# Mutational analysis of a minibinder against a universal stress protein

The target is a universal stress protein from Burkholderiales.

Target sequence: MYKKILVPTDGTPLSEDVFAAAIDLARAIPGCQILGLSVIVPIHFSPFDGMSPATVQEHEKHLDSHAQKYVGMLKAVADTAGVPCEVLVTKSPSPSSEIVRVAKDYGCDLIFMASHGRKGLNRLFLGSETQKVLAQSTVPVLVHK

Starting binder sequence: SLEELIKEAKELLKEAAKNISSDSNLIVQMNNPEGQSVILKGYKDVKKNEIKLIEIRIEKKIQ

Computed backbone of the complex, before any changes:
């Protein structure tokens, strides 16, 4: 019986559909809660990009604001559905490794994530971050496409 | 055991499919301490209210 489901989100409509499905799954499992996660990829300065420190700082504030909004929307939906939910925003150069780390460190026993397929093609390829999570995870992974 | 892992994966797929309201592809991966992985691929047909098991794959996890 699952007790804590990790739900990564990037604020896309596909990730929001997965969150709705994860809430419904958690409601069916007695005592189950959700951990929502948004991972910010840090900006790497390069002199060849011509970016100033002020421009980099403003961009990072923008990324943080969006990540807070994404997990806040997730929390609001879970609260309305009566499902216990915590949210977390982290920074990592590797979203897939961070997802796996957070699942372990926060005691999640299921990862429920979306996988983006290519539009207009009848392909069953998983997105690269989803494939990396599947390769690294020691806990069950449920992928919604 | 491998049989128990397959049973658990099928139960998760079935439970998740109950709560899905759109036609969807679902993948479940489960692992055991022996390093084996079970991967199930299913399809939820909402109009028929069915979950079809498309594939079962068993592999050893490389790590």

All structures and effects on binding are computed rather than measured.

## 1. L12Y and K61Q

In the starting design, the first incumbent, the binder's helical Leu12 rests against target Tyr2 and Leu110, while its loop residue Lys61 hydrogen-bonds to the backbone of target Ser137. The interaction made by the L12Y/K61Q design is predicted to lose much of its strength. No reliable binding mode emerges. Tyrosine may be too bulky for the leucine's site, though either mutation could be responsible.

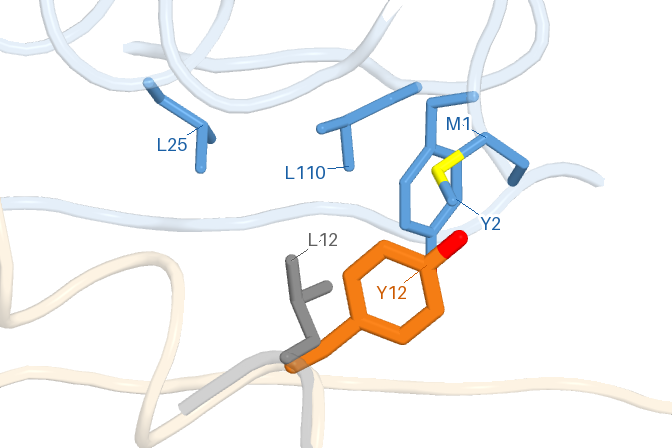
L12Y laid onto the incumbent's pose, with the old side chain gray, the new one orange, and target Tyr2, Leu25 and Leu110 blue. Each close-up shows one of several predicted models, with close polar atoms joined by dashes; the discussion ignores those that don't recur across predictions.

## 2. I6T and I27L

Binder Ile6 has no lasting target contact; Ile27, on the first strand, touches target Leu126 and pairs with the Val143 backbone. The predicted consequence of I6T/I27L is strengthened binding, and this design becomes the incumbent. Leu27 keeps the pairing and lies against target Leu124, Leu134 and Val143, while binder Asn25 gains hydrogen bonds to the backbone of target Gly120, Asn122 and Arg123. Leucine's branching plausibly suits this hydrophobic patch better.

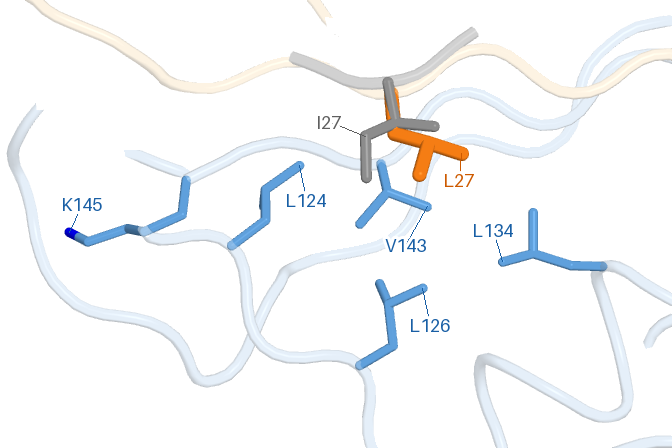
I27L beside target Leu124, Leu126, Leu134 and Val143.

## 3. L12I, S24Y, N25Y and K41Y

Binder Leu12 touches target Tyr2 and Leu110, while binder Ser24, Asn25 and Lys41 hydrogen-bond to target His144, the Gly120–Arg123 loop and Asn122, respectively. Following these mutations, the target is expected to be bound far worse than by the incumbent. The binder cannot be placed with confidence, perhaps because the added rings crowd a polar region.

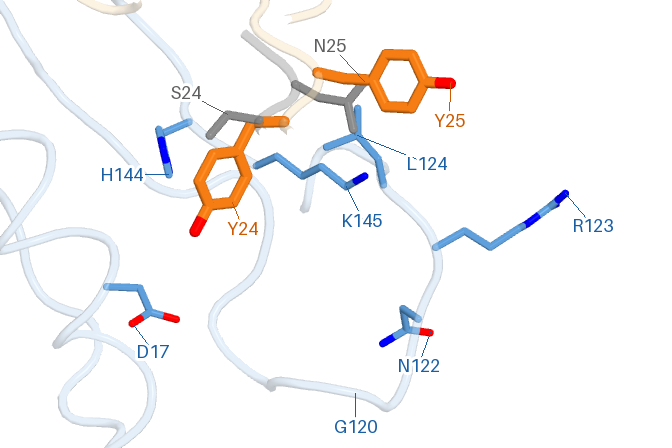
N25Y and S24Y near target Asn122, His144 and Lys145.

## 4. N25R and Q29E

Binder Asn25 bonds to the target's Gly120–Arg123 loop, and binder Gln29 to the backbone of target Leu134. N25R/Q29E is expected to weaken binding greatly. Both positions keep their strand pairing but lose those side-chain bonds, and binder Asn31 loses its bond to target Leu134. Glutamate cannot donate a hydrogen bond to a backbone carbonyl, and arginine may be unwelcome near target Arg123 and Lys145.

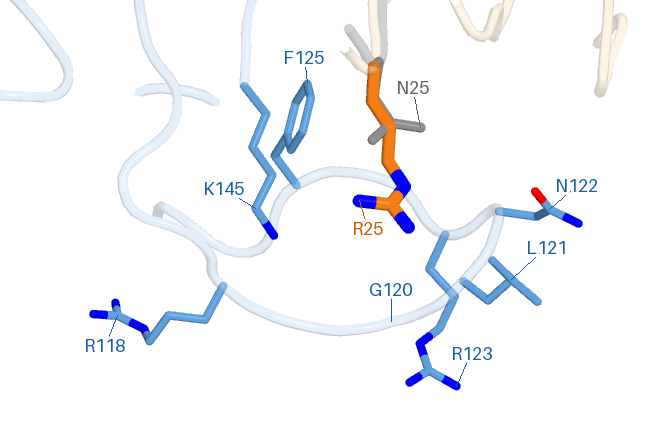
N25R beside target Gly120, Asn122, Arg123 and Lys145.

## 5. N31E and Y43L

Binder Asn31 hydrogen-bonds to the backbone of target Leu134 and Ser137, and Tyr43, on the binder's second strand, covers target Gly120 and Leu121. The modelled interaction of the N31E/Y43L design loses considerable strength against the incumbent. No dependable complex is obtained. Losing the amide donor at position 31 is a possible cause, but it is not isolated.

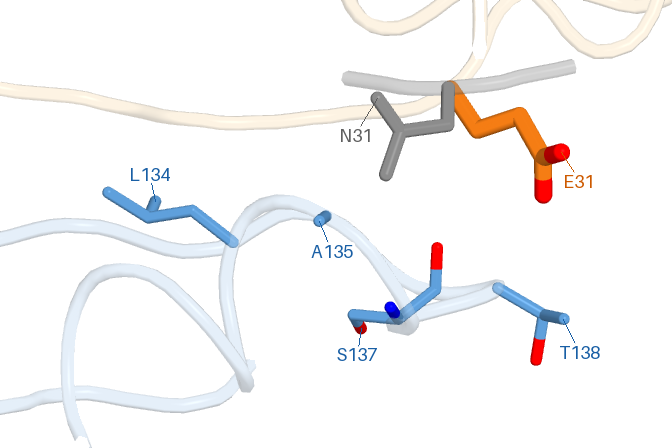
N31E laid onto the incumbent's pose, near target Leu134 and Ser137.

## 6. L12H and L26D

Binder Leu12 sits against target Tyr2 and Leu110, and binder Leu26, on the first strand, against target Leu142 and His144. The computed consequence of L12H/L26D is severely weakened binding. The arrangement of the chains becomes uncertain. Both mutations put polar groups where leucines had packed, and burying aspartate is likely to be especially costly.

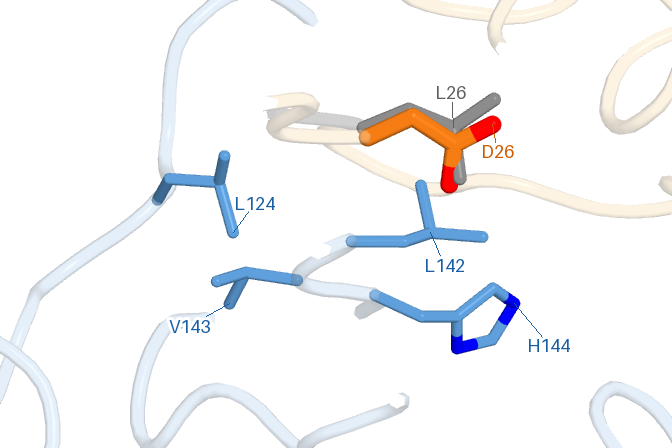
L26D laid onto the incumbent's pose, near target Leu142 and His144.

## 7. N19S, N25R, L27E and K52F

On the binder, Asn19 touches target Ala28, Asn25 holds the target loop, Leu27 meets target Leu124, Leu134 and Val143, and Lys52 has no regular partner. Following these mutations, the target is predicted to be bound much worse than by the incumbent. No trustworthy pose results. A carboxylate on the hydrophobic patch is a natural suspect, although the other mutations may contribute.

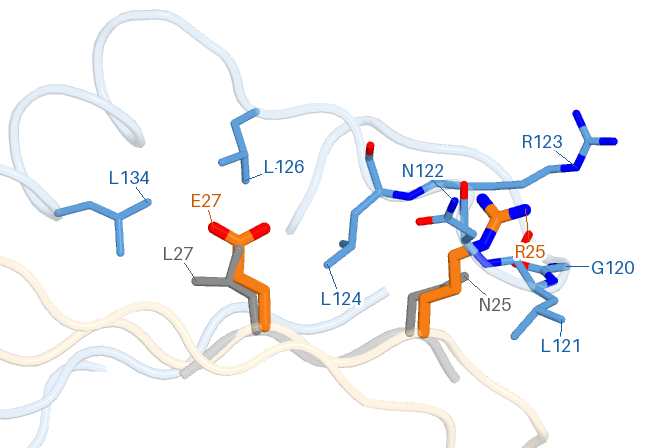
N25R and L27E laid onto the incumbent's pose, near target Asn122, Leu124 and Leu134.

## 8. L12I and L27I

Isoleucine replaces binder Leu12, which touches target Tyr2 and Leu110, and binder Leu27, which touches target Leu124, Leu134 and Val143. L12I/L27I is expected to weaken binding. Ile12 trades target Leu110 for Pro140, Ile27 trades target Leu134 for Leu126, and binder Asn25 loses its bonds to the loop. Since the side chains are isomers, shape appears to matter beyond hydrophobicity.

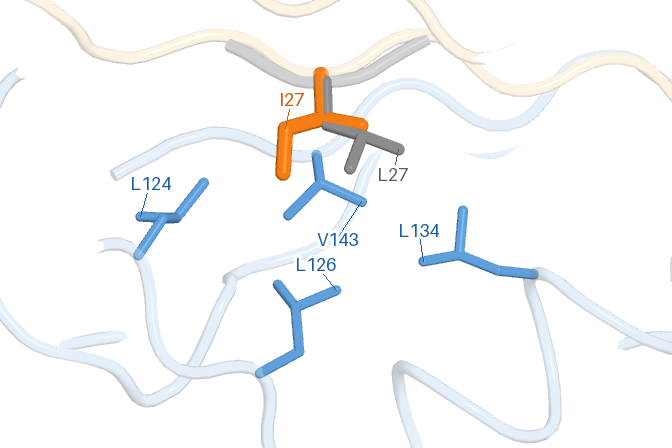
L27I beside target Leu124, Leu126, Leu134 and Val143.

## 9. E15L and E55S

Glu15, on the binder's helix, only grazes target Leu25 and Ala28, and Glu55, on its third strand, makes no persistent contact. The predicted interaction of the E15L/E55S design gains strength over the incumbent, so both mutations are carried forward. Leu15 nestles against target Leu25 and Ile29, a nonpolar surface that probably rewards closer packing. Binder Ile20 also reaches target Phe112, and binder Ser21 hydrogen-bonds to target Asp24.

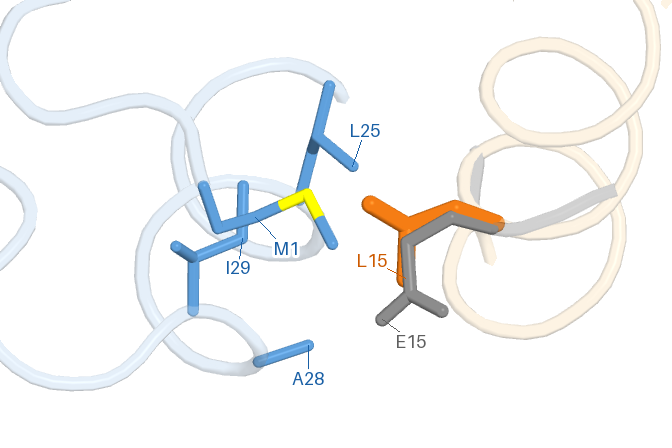
E15L beside target Leu25, Ala28 and Ile29.

## 10. L12R and L27M

In the new incumbent, Leu12 still contacts target Tyr2 and Leu110, and Leu27 contacts target Leu134 and Val143. The predicted consequence of L12R/L27M is greatly weakened binding. The binder finds no well-defined position. Methionine retains hydrophobic character, which makes the long, charged arginine the likelier source of the loss.

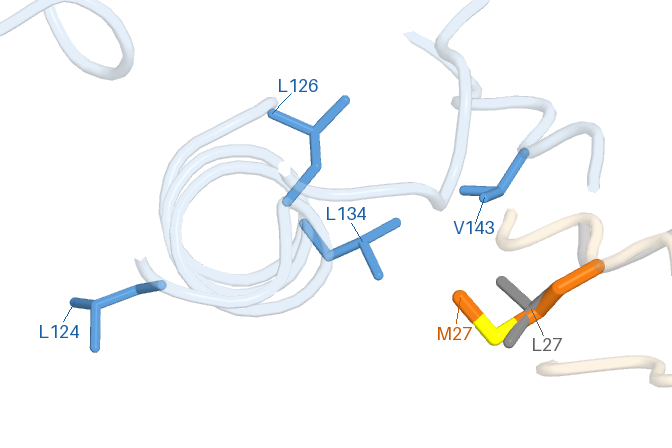
L27M near target Leu124, Leu126, Leu134 and Val143.

## 11. S21K and N25E

Ser21, in a binder loop, hydrogen-bonds to target Asp24, and binder Asn25 to the backbone of target Gly120, Asn122 and Arg123. Following S21K/N25E, the target is expected to be bound about as well as by the incumbent, which is retained. Lys21 leans on target Asp24, close to the like charge of Arg27. Glu25 bonds to the backbone of target Leu124, while binder Tyr43 and Ile54 leave target Leu121. The original loop contacts seem replaceable.

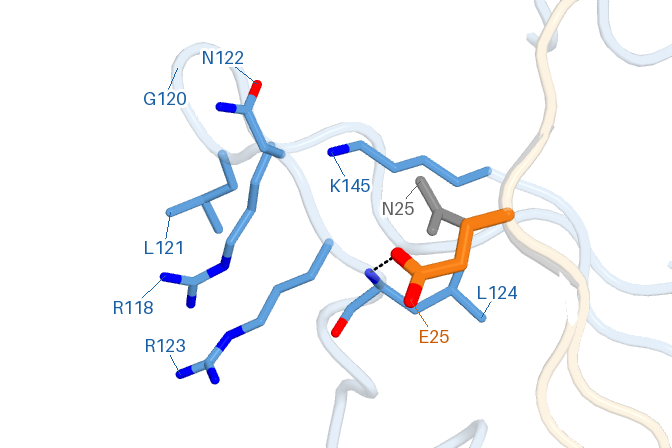
N25E beside target Asn122, Arg123 and Leu124.

## 12. K14R and N25E

Binder Lys14 has no stable target contact, whereas Asn25 engages the target loop. K14R/N25E is expected to leave binding essentially as it is, and the incumbent stays. Glu25 again bonds to the backbone of target Leu124 and here forms a salt bridge with target Lys145. These gains may merely offset the contacts lost around target Gly120 and Leu121.

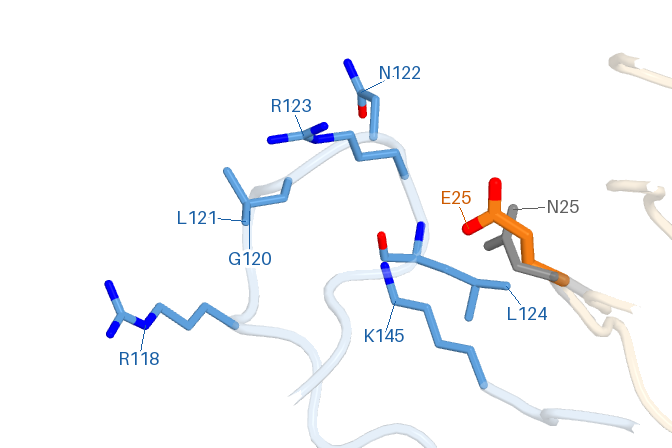
N25E beside target Arg123, Leu124 and Lys145.

## 13. D23Q and N25D

Binder Asp23 brushes target Lys145, while binder Asn25 pairs with that residue's backbone and bonds to the target loop. The computed interaction of the D23Q/N25D design roughly keeps the strength of the incumbent, without displacing it. Gln23 remains peripheral, and Asp25 keeps the pairing but exchanges the loop for packing against target Lys145. This again suggests that the loop bonds are dispensable.

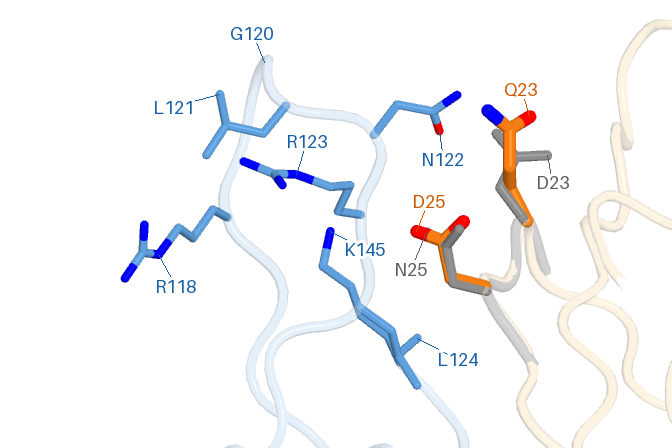
N25D and D23Q near target Asn122, Arg123 and Lys145.

## 14. L2I, N19A, S21K and I62N

Binder Asn19 touches target Ala28 and binder Ser21 bonds to target Asp24; the binder's Leu2 and Ile62 lack consistent contacts. Following these mutations, the target is predicted to be bound better than by the incumbent, and all four are carried forward. Ala19 meets target Leu25, while Lys21 lies along target Asp24 and keeps a backbone hydrogen bond to it, despite the nearby target Arg27. Since S21K also appeared in a neutral design, the small, helix-favoring alanine is a plausible contributor, though its effect is not isolated.

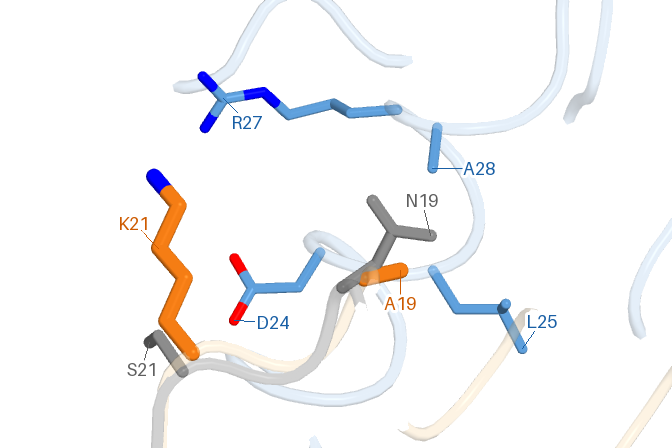
N19A and S21K beside target Asp24, Leu25, Arg27 and Ala28.

## 15. L15K and N25Q

Binder Leu15 now contacts target Tyr2, Leu25 and Ile29, and binder Asn25 retains only its backbone pairing with target Lys145. The modelled consequence of L15K/N25Q is approximately preserved binding, leaving the incumbent in place. Lys15 still touches target Ile29, presumably through its aliphatic stem. New packing of binder Gln25 against target Lys145, and of binder Ala16 against target Leu25, may compensate for the lost leucine.

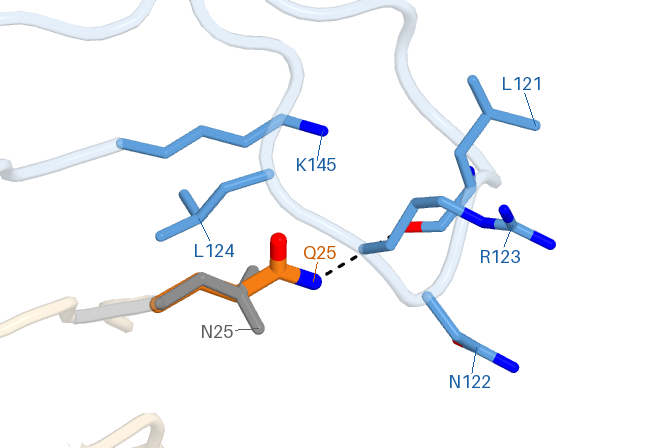
N25Q beside target Asn122, Leu124 and Lys145.

## 16. A19P, Q29T, M30R and K61Q

On the binder, Ala19 touches target Leu25, Gln29 packs against and bonds to target Leu134, Met30 rests on target Pro140, and Lys61 has no lasting contact. These mutations are expected to weaken binding sharply. Thr29 keeps only its backbone pairing with target Val141, while Arg30 still reaches Pro140. Pro19 shifts to target Asp24, which binder Lys21 releases. Proline may distort the helix end, and threonine is probably too short to replace glutamine.

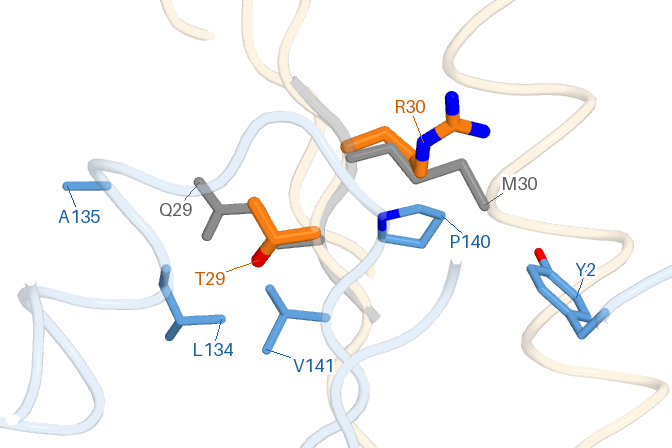
Q29T and M30R beside target Leu134, Pro140 and Val141.

## 17. L15R, A19S, S22A and L26A

Binder Leu15 and Ala19 share target Leu25, binder Ser22 skims target His144, and binder Leu26 covers target Leu142 and His144. The predicted interaction of this design loses a great deal of strength against the incumbent. Arg15 and Ala26 make only glancing contacts, and Ala22 has no steady one. Ser19 touches target Ala21 and Asp24 and bonds to the Leu25 backbone, but this apparently cannot repay the lost hydrophobic packing.

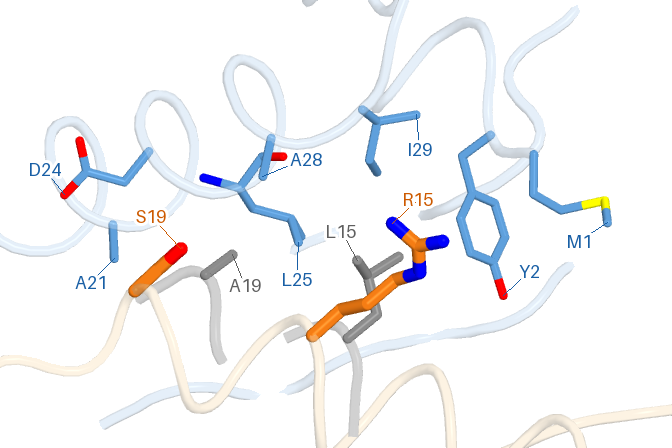
L15R and A19S near target Ala21, Asp24, Leu25 and Ile29.

## 18. A19M and S24Q

Binder Ala19 sits against target Leu25, and binder Ser24 hydrogen-bonds to target His144. The computed consequence of A19M/S24Q is much weaker binding. Met19 spreads over target Asp24, Leu25 and Ala28, and Gln24 keeps the hydrogen bond while packing against target His144 and Lys145. However, binder Leu15 loses target Tyr2, Ile20 loses target Ala21, and Lys21 loses its backbone bond to target Asp24. The larger side chains may push their neighbors away, although the contacts do not fully explain so large a loss.

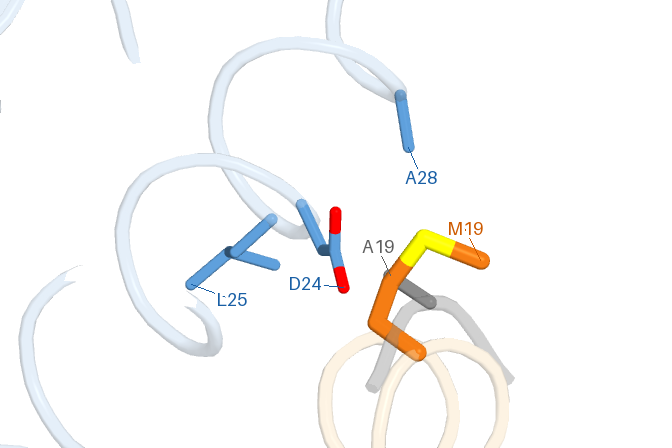
A19M beside target Asp24, Leu25 and Ala28.

## The best design and what the target favors

Design 14 is the best overall and is predicted to bind far better than the starting design. It carries L2I, I6T, E15L, N19A, S21K, I27L, E55S and I62N.

Final binder sequence: SIEELTKEAKELLKLAAKAIKSDSNLLVQMNNPEGQSVILKGYKDVKKNEIKLISIRIEKKNQ

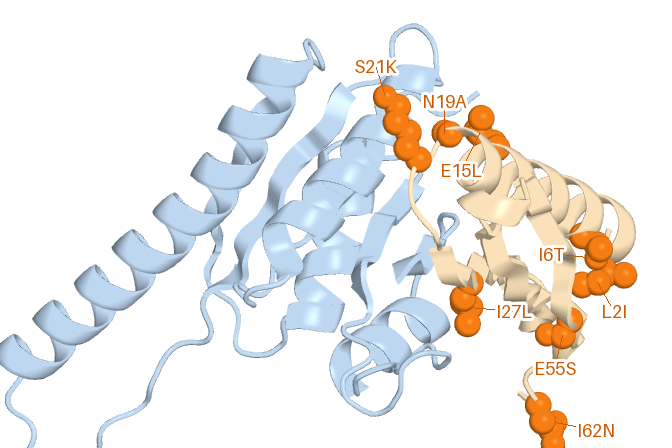
The final complex, with the target pale blue, the binder pale orange and side chains that differ from the start as orange spheres.

The predictions favor a binder strand whose backbone, at positions 25, 27 and 29, pairs with target Lys145, Val143 and Val141. Along it they favor leucine at 26, against target Leu142 and His144, and at 27, against target Leu124, Leu134 and Val143. The binder's Gln29 and Asn31 supply amides that bond to the target backbone at Leu134 and Ser137, its Met30 covers target Pro140, and its small Ser24 bonds to target His144.

On the binder's helix, the predictions favor leucine at 12, against target Tyr2 and Leu110; every design replacing it fares worse, though always alongside other mutations. Leucine at 15 and alanine at 19 suit the surface around target Leu25, with lysine tolerated at 15 in one combination. Binder position 25 is more permissive, accepting asparagine, glutamine, aspartate or glutamate.

Judging from these combined mutations, the predictions disfavor charged or β-branched side chains at 12 and 27, a small or acidic one at 26, loss of the amides at 29 and 31, arginine or tyrosine at 25, proline at 19, and added bulk at 19 and 24.